Editing a minibinder against a DUF2530 domain-containing protein

The surface covered by this minibinder was a mostly helical, hydrophobic face of a DUF2530 domain-containing protein from Planctomycetia. Aromatic and aliphatic side chains ran along it, ending in a polar patch of asparagine, glutamine and arginine. All structures and outcomes described here were computed, so experiments might tell a different story.

Target sequence: MNAPVEKPVDPLWLAEFSCWTMVALAPLLYWVNGPAVSVDQLVVRCVVFGSALAGGIGLRVYKTLRRRG

Starting binder sequence: GEEMDKLAELLEKAAGSKKGAPVLILANFFIDNPMLGSPASIEKTKTLLLILLTHFRDHGVMSDKTFDRAVDTVKNSDKSNQELIVEVAEVIVN

Two binder helices lay against this face. Helix 2 ran from target Leu14 past Met22 and Leu25 to the polar patch of Asn33, Gln41 and Arg45, and helix 3 came back from target Trp31 and Val32 toward Phe17. A script chose the edits, all in the binder, and applied each set to the best design so far, called the parent sequence. At first that was the starting binder.

1. Serine 17 to leucine with leucine 52 to isoleucine showed greatly reduced predicted binding. Position 17, in the loop before helix 2, went from grazing target Leu14 to grazing Val9, while position 52 stayed against target Leu25. The binder shifted, gaining contacts with target Met22, Leu29 and Arg45, but its Lys18 and Ala21 came away from target Leu14. Loosening that end of helix 2 may have outweighed the gains.

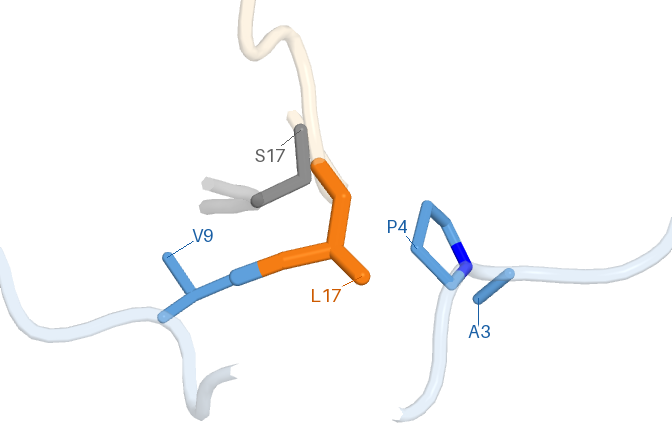
Serine 17 to leucine near target Ala3, Pro4 and Val9, with the old binder laid onto the new pose, the old side chain gray, the new one orange and target residues blue. Only one of the repeated predictions is pictured each time, with dashes for its possible hydrogen bonds; the description keeps to bonds found in a majority of the models.

2. With isoleucine 25 to leucine and lysine 44 to methionine, the design was modelled as a far worse binder than the parent sequence. Binder Ile25 had rested on target Thr21 and Met22, and binder Lys44 on target Trp31 and Val32. The variant could not be placed reliably. Both replacements could offer nonpolar packing, so shape or the lost charge may have mattered.

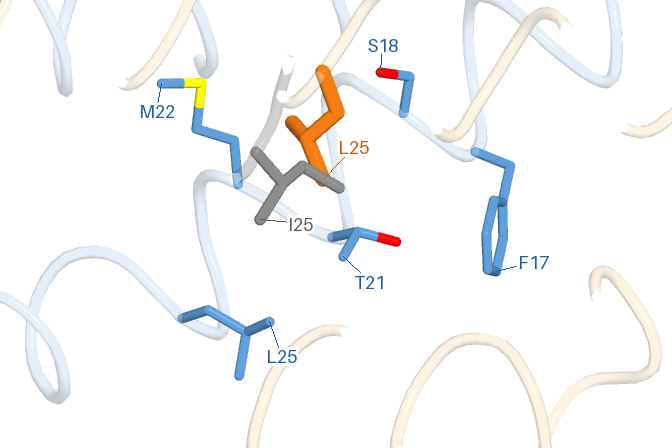
Isoleucine 25 to leucine, with target Phe17, Ser18, Thr21, Met22 and Leu25.

3. For lysine 18 to proline, alanine 21 to serine, isoleucine 25 to threonine and alanine 40 to serine, the computed verdict was much weaker binding. The first three positions had covered target Val9, Leu14, Thr21 and Met22, while the fourth only brushed target Asn33. No dependable arrangement emerged, possibly because hydroxyl groups are costly to bury against such a greasy surface.

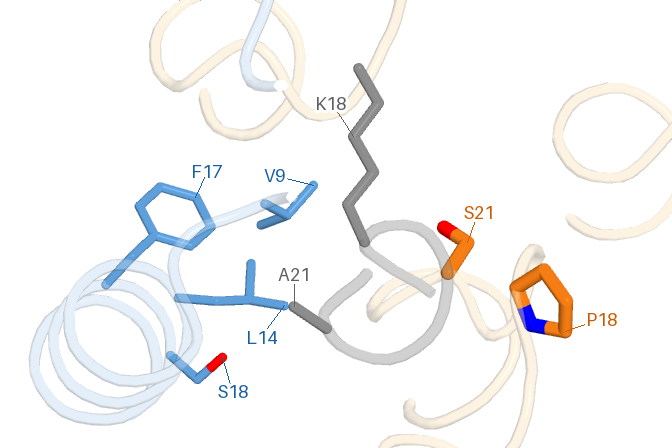
Lysine 18 to proline and alanine 21 to serine, overlaid on the parent pose beside target Val9, Leu14, Phe17 and Ser18.

4. Lysine 18 to arginine, leucine 24 to isoleucine, isoleucine 25 to valine and asparagine 33 to alanine were together flagged for a predicted loss of affinity. The valine still met target Thr21 and Met22, but position 18 let go of target Val9 and position 24 of target Met22. The alanine scarcely reached target Asn33, and binder Asp32 lost its backbone hydrogen bond with target Gln41. New packing by binder Met35 and Leu36 apparently did not compensate.

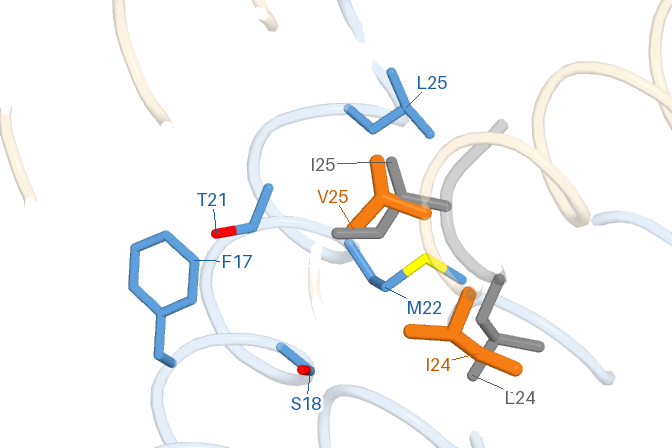
Isoleucine 25 to valine and leucine 24 to isoleucine, near target Ser18, Thr21 and Met22.

5. After isoleucine 25 to glutamine, aspartate 32 to tryptophan, leucine 48 to isoleucine and histidine 59 to glutamate, the predicted interface was far poorer than that of the parent sequence. Binder Asp32 had formed a salt bridge with target Arg45 and hydrogen bonds with target Asn33 and Gln41, a network tryptophan cannot reproduce. The other edits all fell at packing positions, however, and with no trustworthy placement the blame could not be divided.

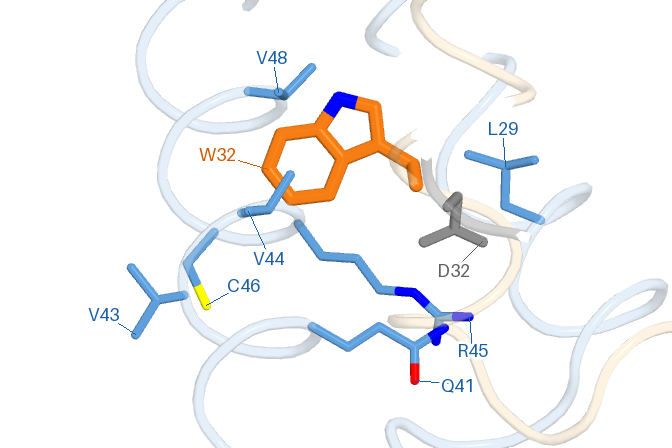
Aspartate 32 to tryptophan, overlaid on the parent pose near target Leu29, Gln41, Val44 and Arg45.

6. The design carrying alanine 21 to serine and isoleucine 25 to threonine was expected to bind far more weakly than the parent sequence. Its position on the target was uncertain, so this half of design 3 was damaging even without the proline. The likely reason was added polarity where helix 2 had covered target Leu14, Thr21 and Met22.

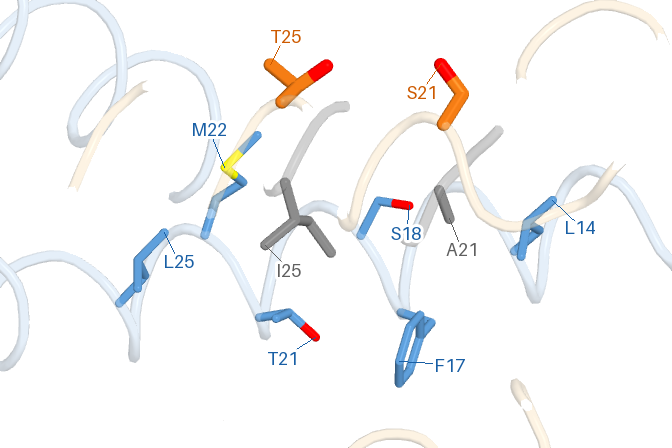
Isoleucine 25 to threonine and alanine 21 to serine, overlaid on the parent pose by target Leu14, Phe17, Thr21 and Met22.

7. Asparagine 28 to methionine, lysine 44 to tryptophan, histidine 55 to phenylalanine and phenylalanine 56 to tryptophan showed sharply reduced binding in the prediction. Binder His55 and Phe56 had both leaned on target Phe17, and the histidine had hydrogen-bonded to target Thr21, which a phenylalanine side chain cannot do. That loss or the added bulk might explain why no clear binding mode appeared.

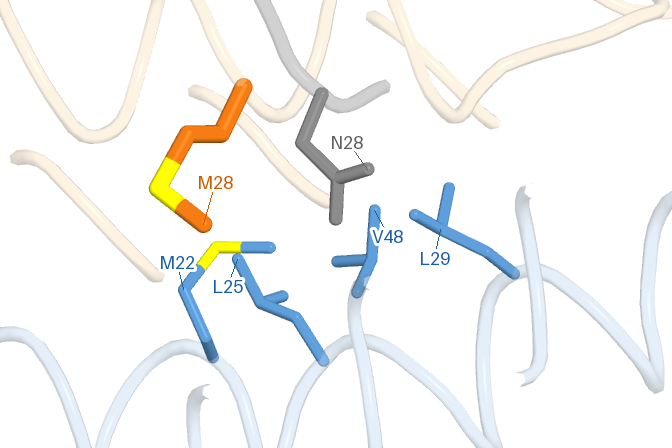
Asparagine 28 to methionine, with target Met22, Leu25, Leu29 and Val48.

8. Aspartate 32 to tyrosine with leucine 52 to isoleucine made a worse predicted binder than the parent sequence. The tyrosine lay against target Leu29 and Arg45, but the salt bridge and hydrogen bonds were gone. The isoleucine kept contact with target Leu25, while some packing on target Leu14, Met22 and Val32 lapsed elsewhere. An aromatic ring seemed a poor substitute for the carboxylate.

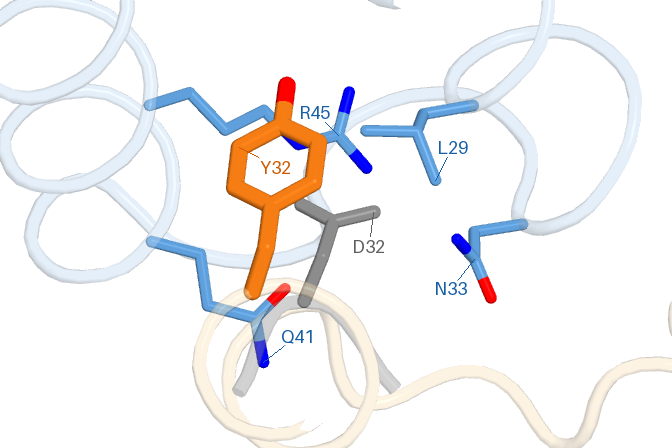
Aspartate 32 to tyrosine, with target Leu29, Asn33, Gln41 and Arg45.

9. On asparagine 28 to glutamine, lysine 44 to tryptophan, leucine 52 to aspartate and histidine 55 to leucine, the verdict was a large fall in modelled binding. No convincing complex formed. An acid now replaced the leucine that had touched target Leu25, and position 55 again lost the side chain that bonded to target Thr21. Either could have hurt, as could a bulky ring beside target Trp31.

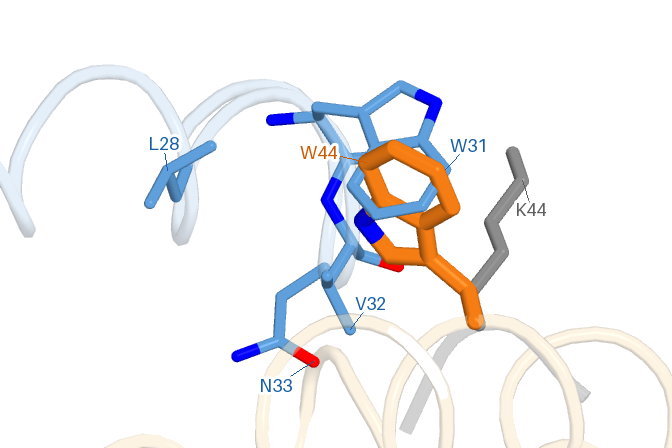
Lysine 44 to tryptophan, overlaid on the parent pose with target Leu28, Trp31, Val32 and Asn33.

10. Serine 17 to phenylalanine, phenylalanine 29 to leucine, asparagine 33 to serine and lysine 44 to valine pointed to a large loss of computed affinity. Binder Phe29 had spanned target Leu29 and Val32, and binder Lys44 had met the same valine. Shortening both may have left it poorly covered, although the variant's placement was too uncertain to check.

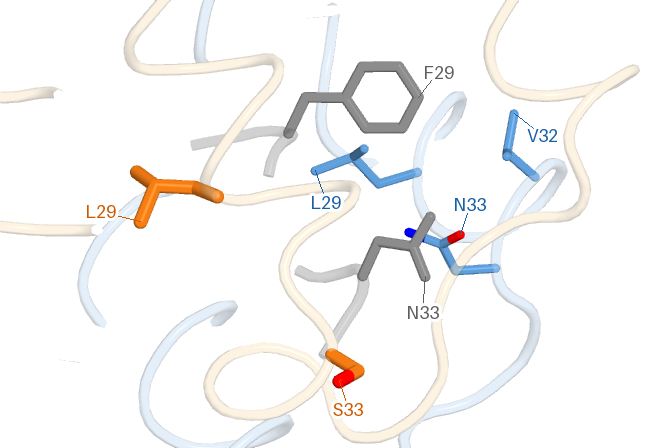
Phenylalanine 29 to leucine and asparagine 33 to serine, overlaid on the parent pose with target Leu29, Val32 and Asn33.

11. With aspartate 32 to serine and threonine 47 to tryptophan, the modelled interface was far worse than that of the parent sequence. The serine kept only the contact with target Leu29, giving up the whole polar network. The tryptophan met target Trp31, as the threonine had, and found no new partner. Binder Lys18 and Phe29 also left target Val9 and Val32, respectively. The missing carboxylate was the likeliest cause, though it was not isolated.

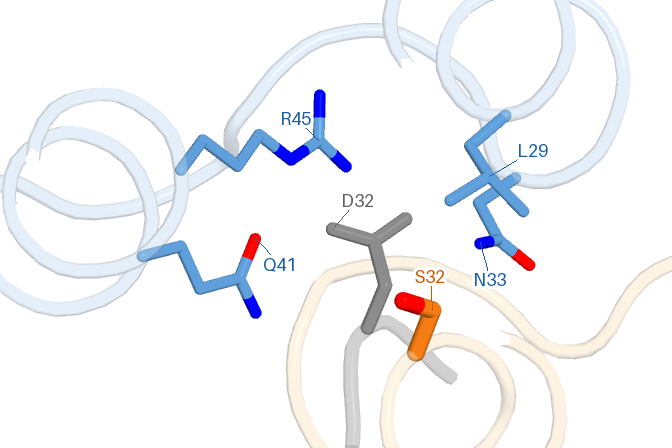
Aspartate 32 to serine, with target Leu29, Asn33, Gln41 and Arg45.

12. The design with asparagine 28 to tyrosine and histidine 59 to alanine was expected to bind about as well as the parent sequence. The tyrosine retained target Met22 and Leu25 and reached on to Leu29 and Val48, while binder Leu24 came off target Met22. The alanine touched target Trp13 and Phe17. Gains and losses may have cancelled, and the starting binder remained the parent sequence.

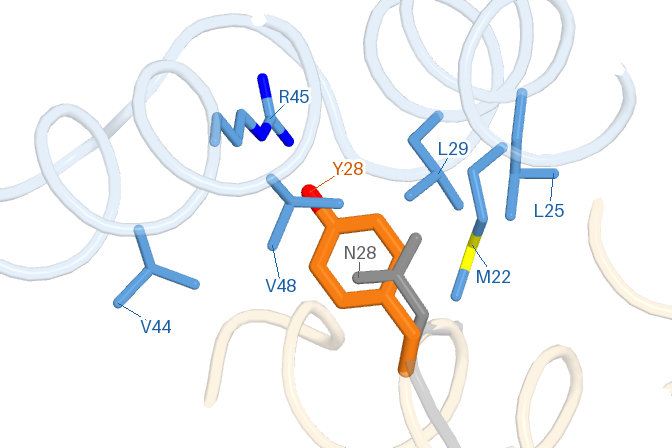
Asparagine 28 to tyrosine, with target Met22, Leu25, Leu29 and Val48.

13. Alanine 21 to tyrosine, isoleucine 31 to tryptophan, aspartate 32 to tyrosine and histidine 55 to tyrosine showed much lower predicted binding. Position 31 had only skimmed target Val44, but the others had supplied a small side chain against target Leu14 and polar links to target Arg45 and Thr21. The variant found no well-defined seat, perhaps through both crowding and lost bonds.

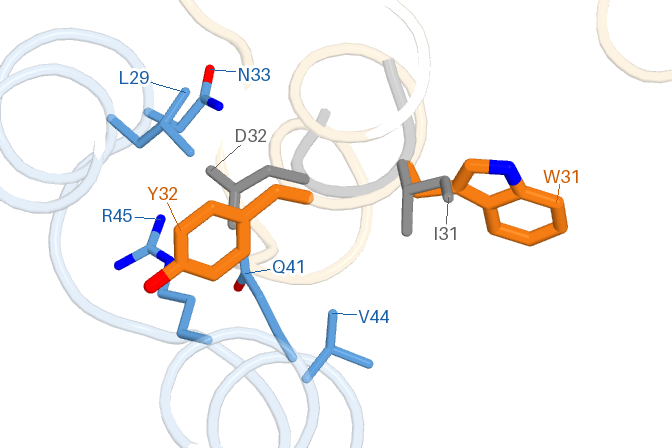
Aspartate 32 to tyrosine and isoleucine 31 to tryptophan, overlaid on the parent pose near target Asn33, Gln41, Val44 and Arg45.

14. Isoleucine 25 to glutamine, asparagine 28 to methionine, leucine 48 to phenylalanine and histidine 59 to isoleucine gave a far worse computed binder than the parent sequence. Binder Leu48 had nestled among target Leu25, Leu28 and Val32, where a ring may not fit, and glutamine brought an amide to the position facing target Met22. The new geometry was too doubtful to confirm either idea.

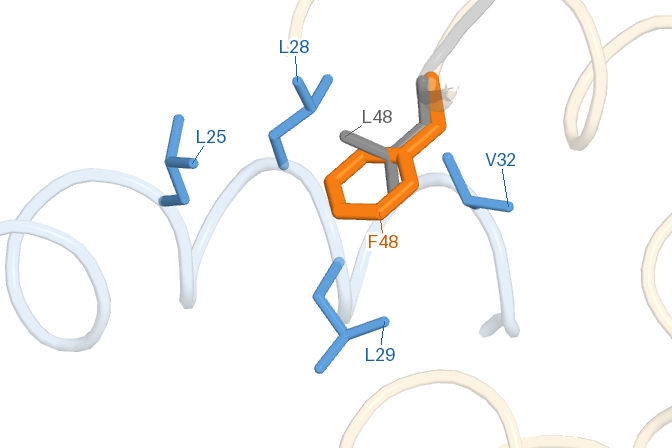
Leucine 48 to phenylalanine, with target Leu25, Leu28, Leu29 and Val32.

15. For asparagine 28 to tyrosine, leucine 36 to methionine, glycine 37 to proline and methionine 62 to isoleucine, the verdict was improved predicted binding. The tyrosine again added target Leu29 and Val48, and binder Leu24 again left target Met22. The other three residues sat in loops without any lasting target contact, though proline might have stiffened its loop. The ring's broader hydrophobic coverage plausibly helped, but design 12 had it too and only drew level, so credit belonged to the set. All four edits entered the parent sequence.

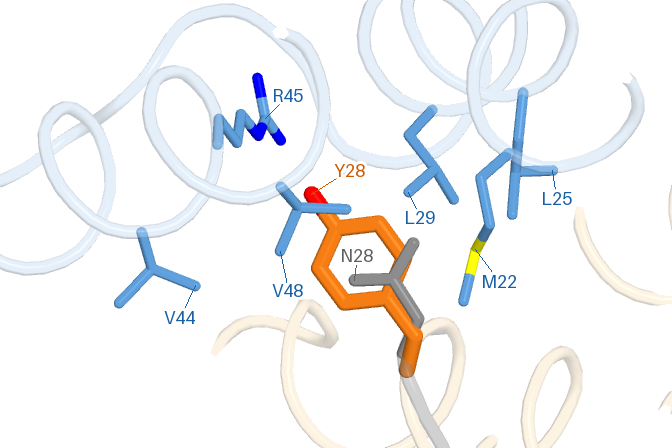
Asparagine 28 to tyrosine, among target Met22, Leu25, Leu29, Val44, Arg45 and Val48.

16. Glycine 1 to serine with asparagine 33 to serine was flagged for a predicted gain in affinity over the new parent sequence. Position 1 had no consistent target contact, position 33 only grazed target Asn33 before and after, and binder Pro34 lost its packing on that residue. The contacts did not explain the gain. Both edits were kept.

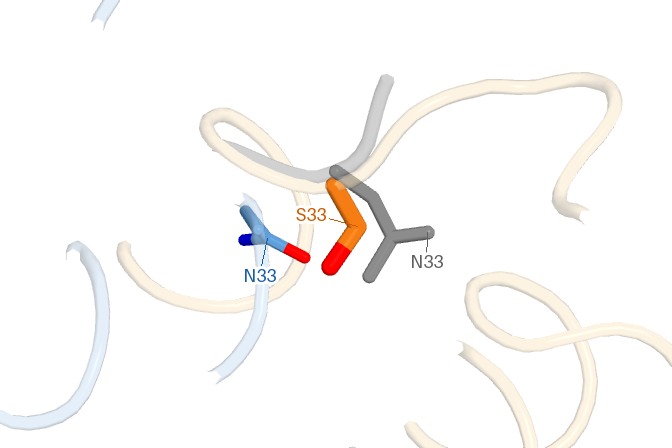
Binder asparagine 33 to serine, beside target Asn33.

Design 16 was the best overall, with a confidently modelled interface and far better predicted binding than the start. It differed from the starting binder in carrying Ser1, Tyr28, Ser33, Met36, Pro37 and Ile62.

Final binder sequence: SEEMDKLAELLEKAAGSKKGAPVLILAYFFIDSPMMPSPASIEKTKTLLLILLTHFRDHGVISDKTFDRAVDTVKNSDKSNQELIVEVAEVIVN

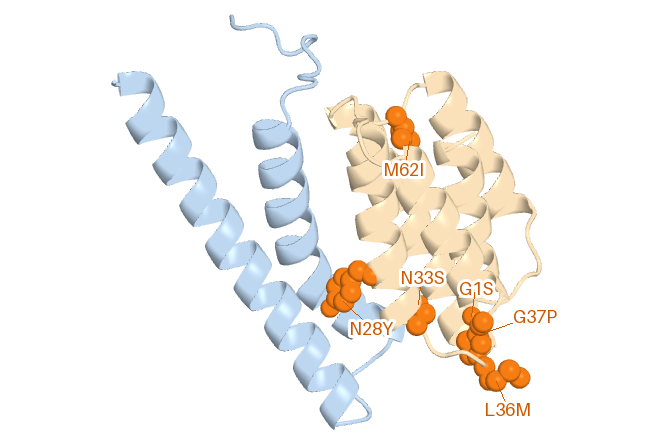
The whole final complex, with the target pale blue, the binder pale orange and side chains that differ from the start as orange spheres.

The predictions favored a closely fitted hydrophobic face with two polar anchors. One was binder Asp32, paired with target Arg45 and hydrogen-bonded to target Asn33 and Gln41. The other was binder His55, bonded to target Thr21. On helix 2, the favored side chains were a small Ala21 against target Leu14 and Phe17, a branched Ile25 against target Thr21 and Met22, and aromatic Tyr28 and Phe29 around target Leu29. On helix 3, Leu48 and Leu52 supplied aliphatic packing on target Leu25, while Lys44 and Thr47 met target Trp31. Binder Phe56, His59 and Val61 gathered around target Phe17.

The predictions argued against removing either anchor, putting polar groups at binder positions 21, 25 or 52, or adding several large rings at once. Every design that altered binder Ile25 or Lys44 also fared worse, although edits always came in groups, so these remained inferences. The designs that advanced left those residues intact, combining a longer aromatic reach from position 28 toward target Val48 with loop changes that made little or no contact.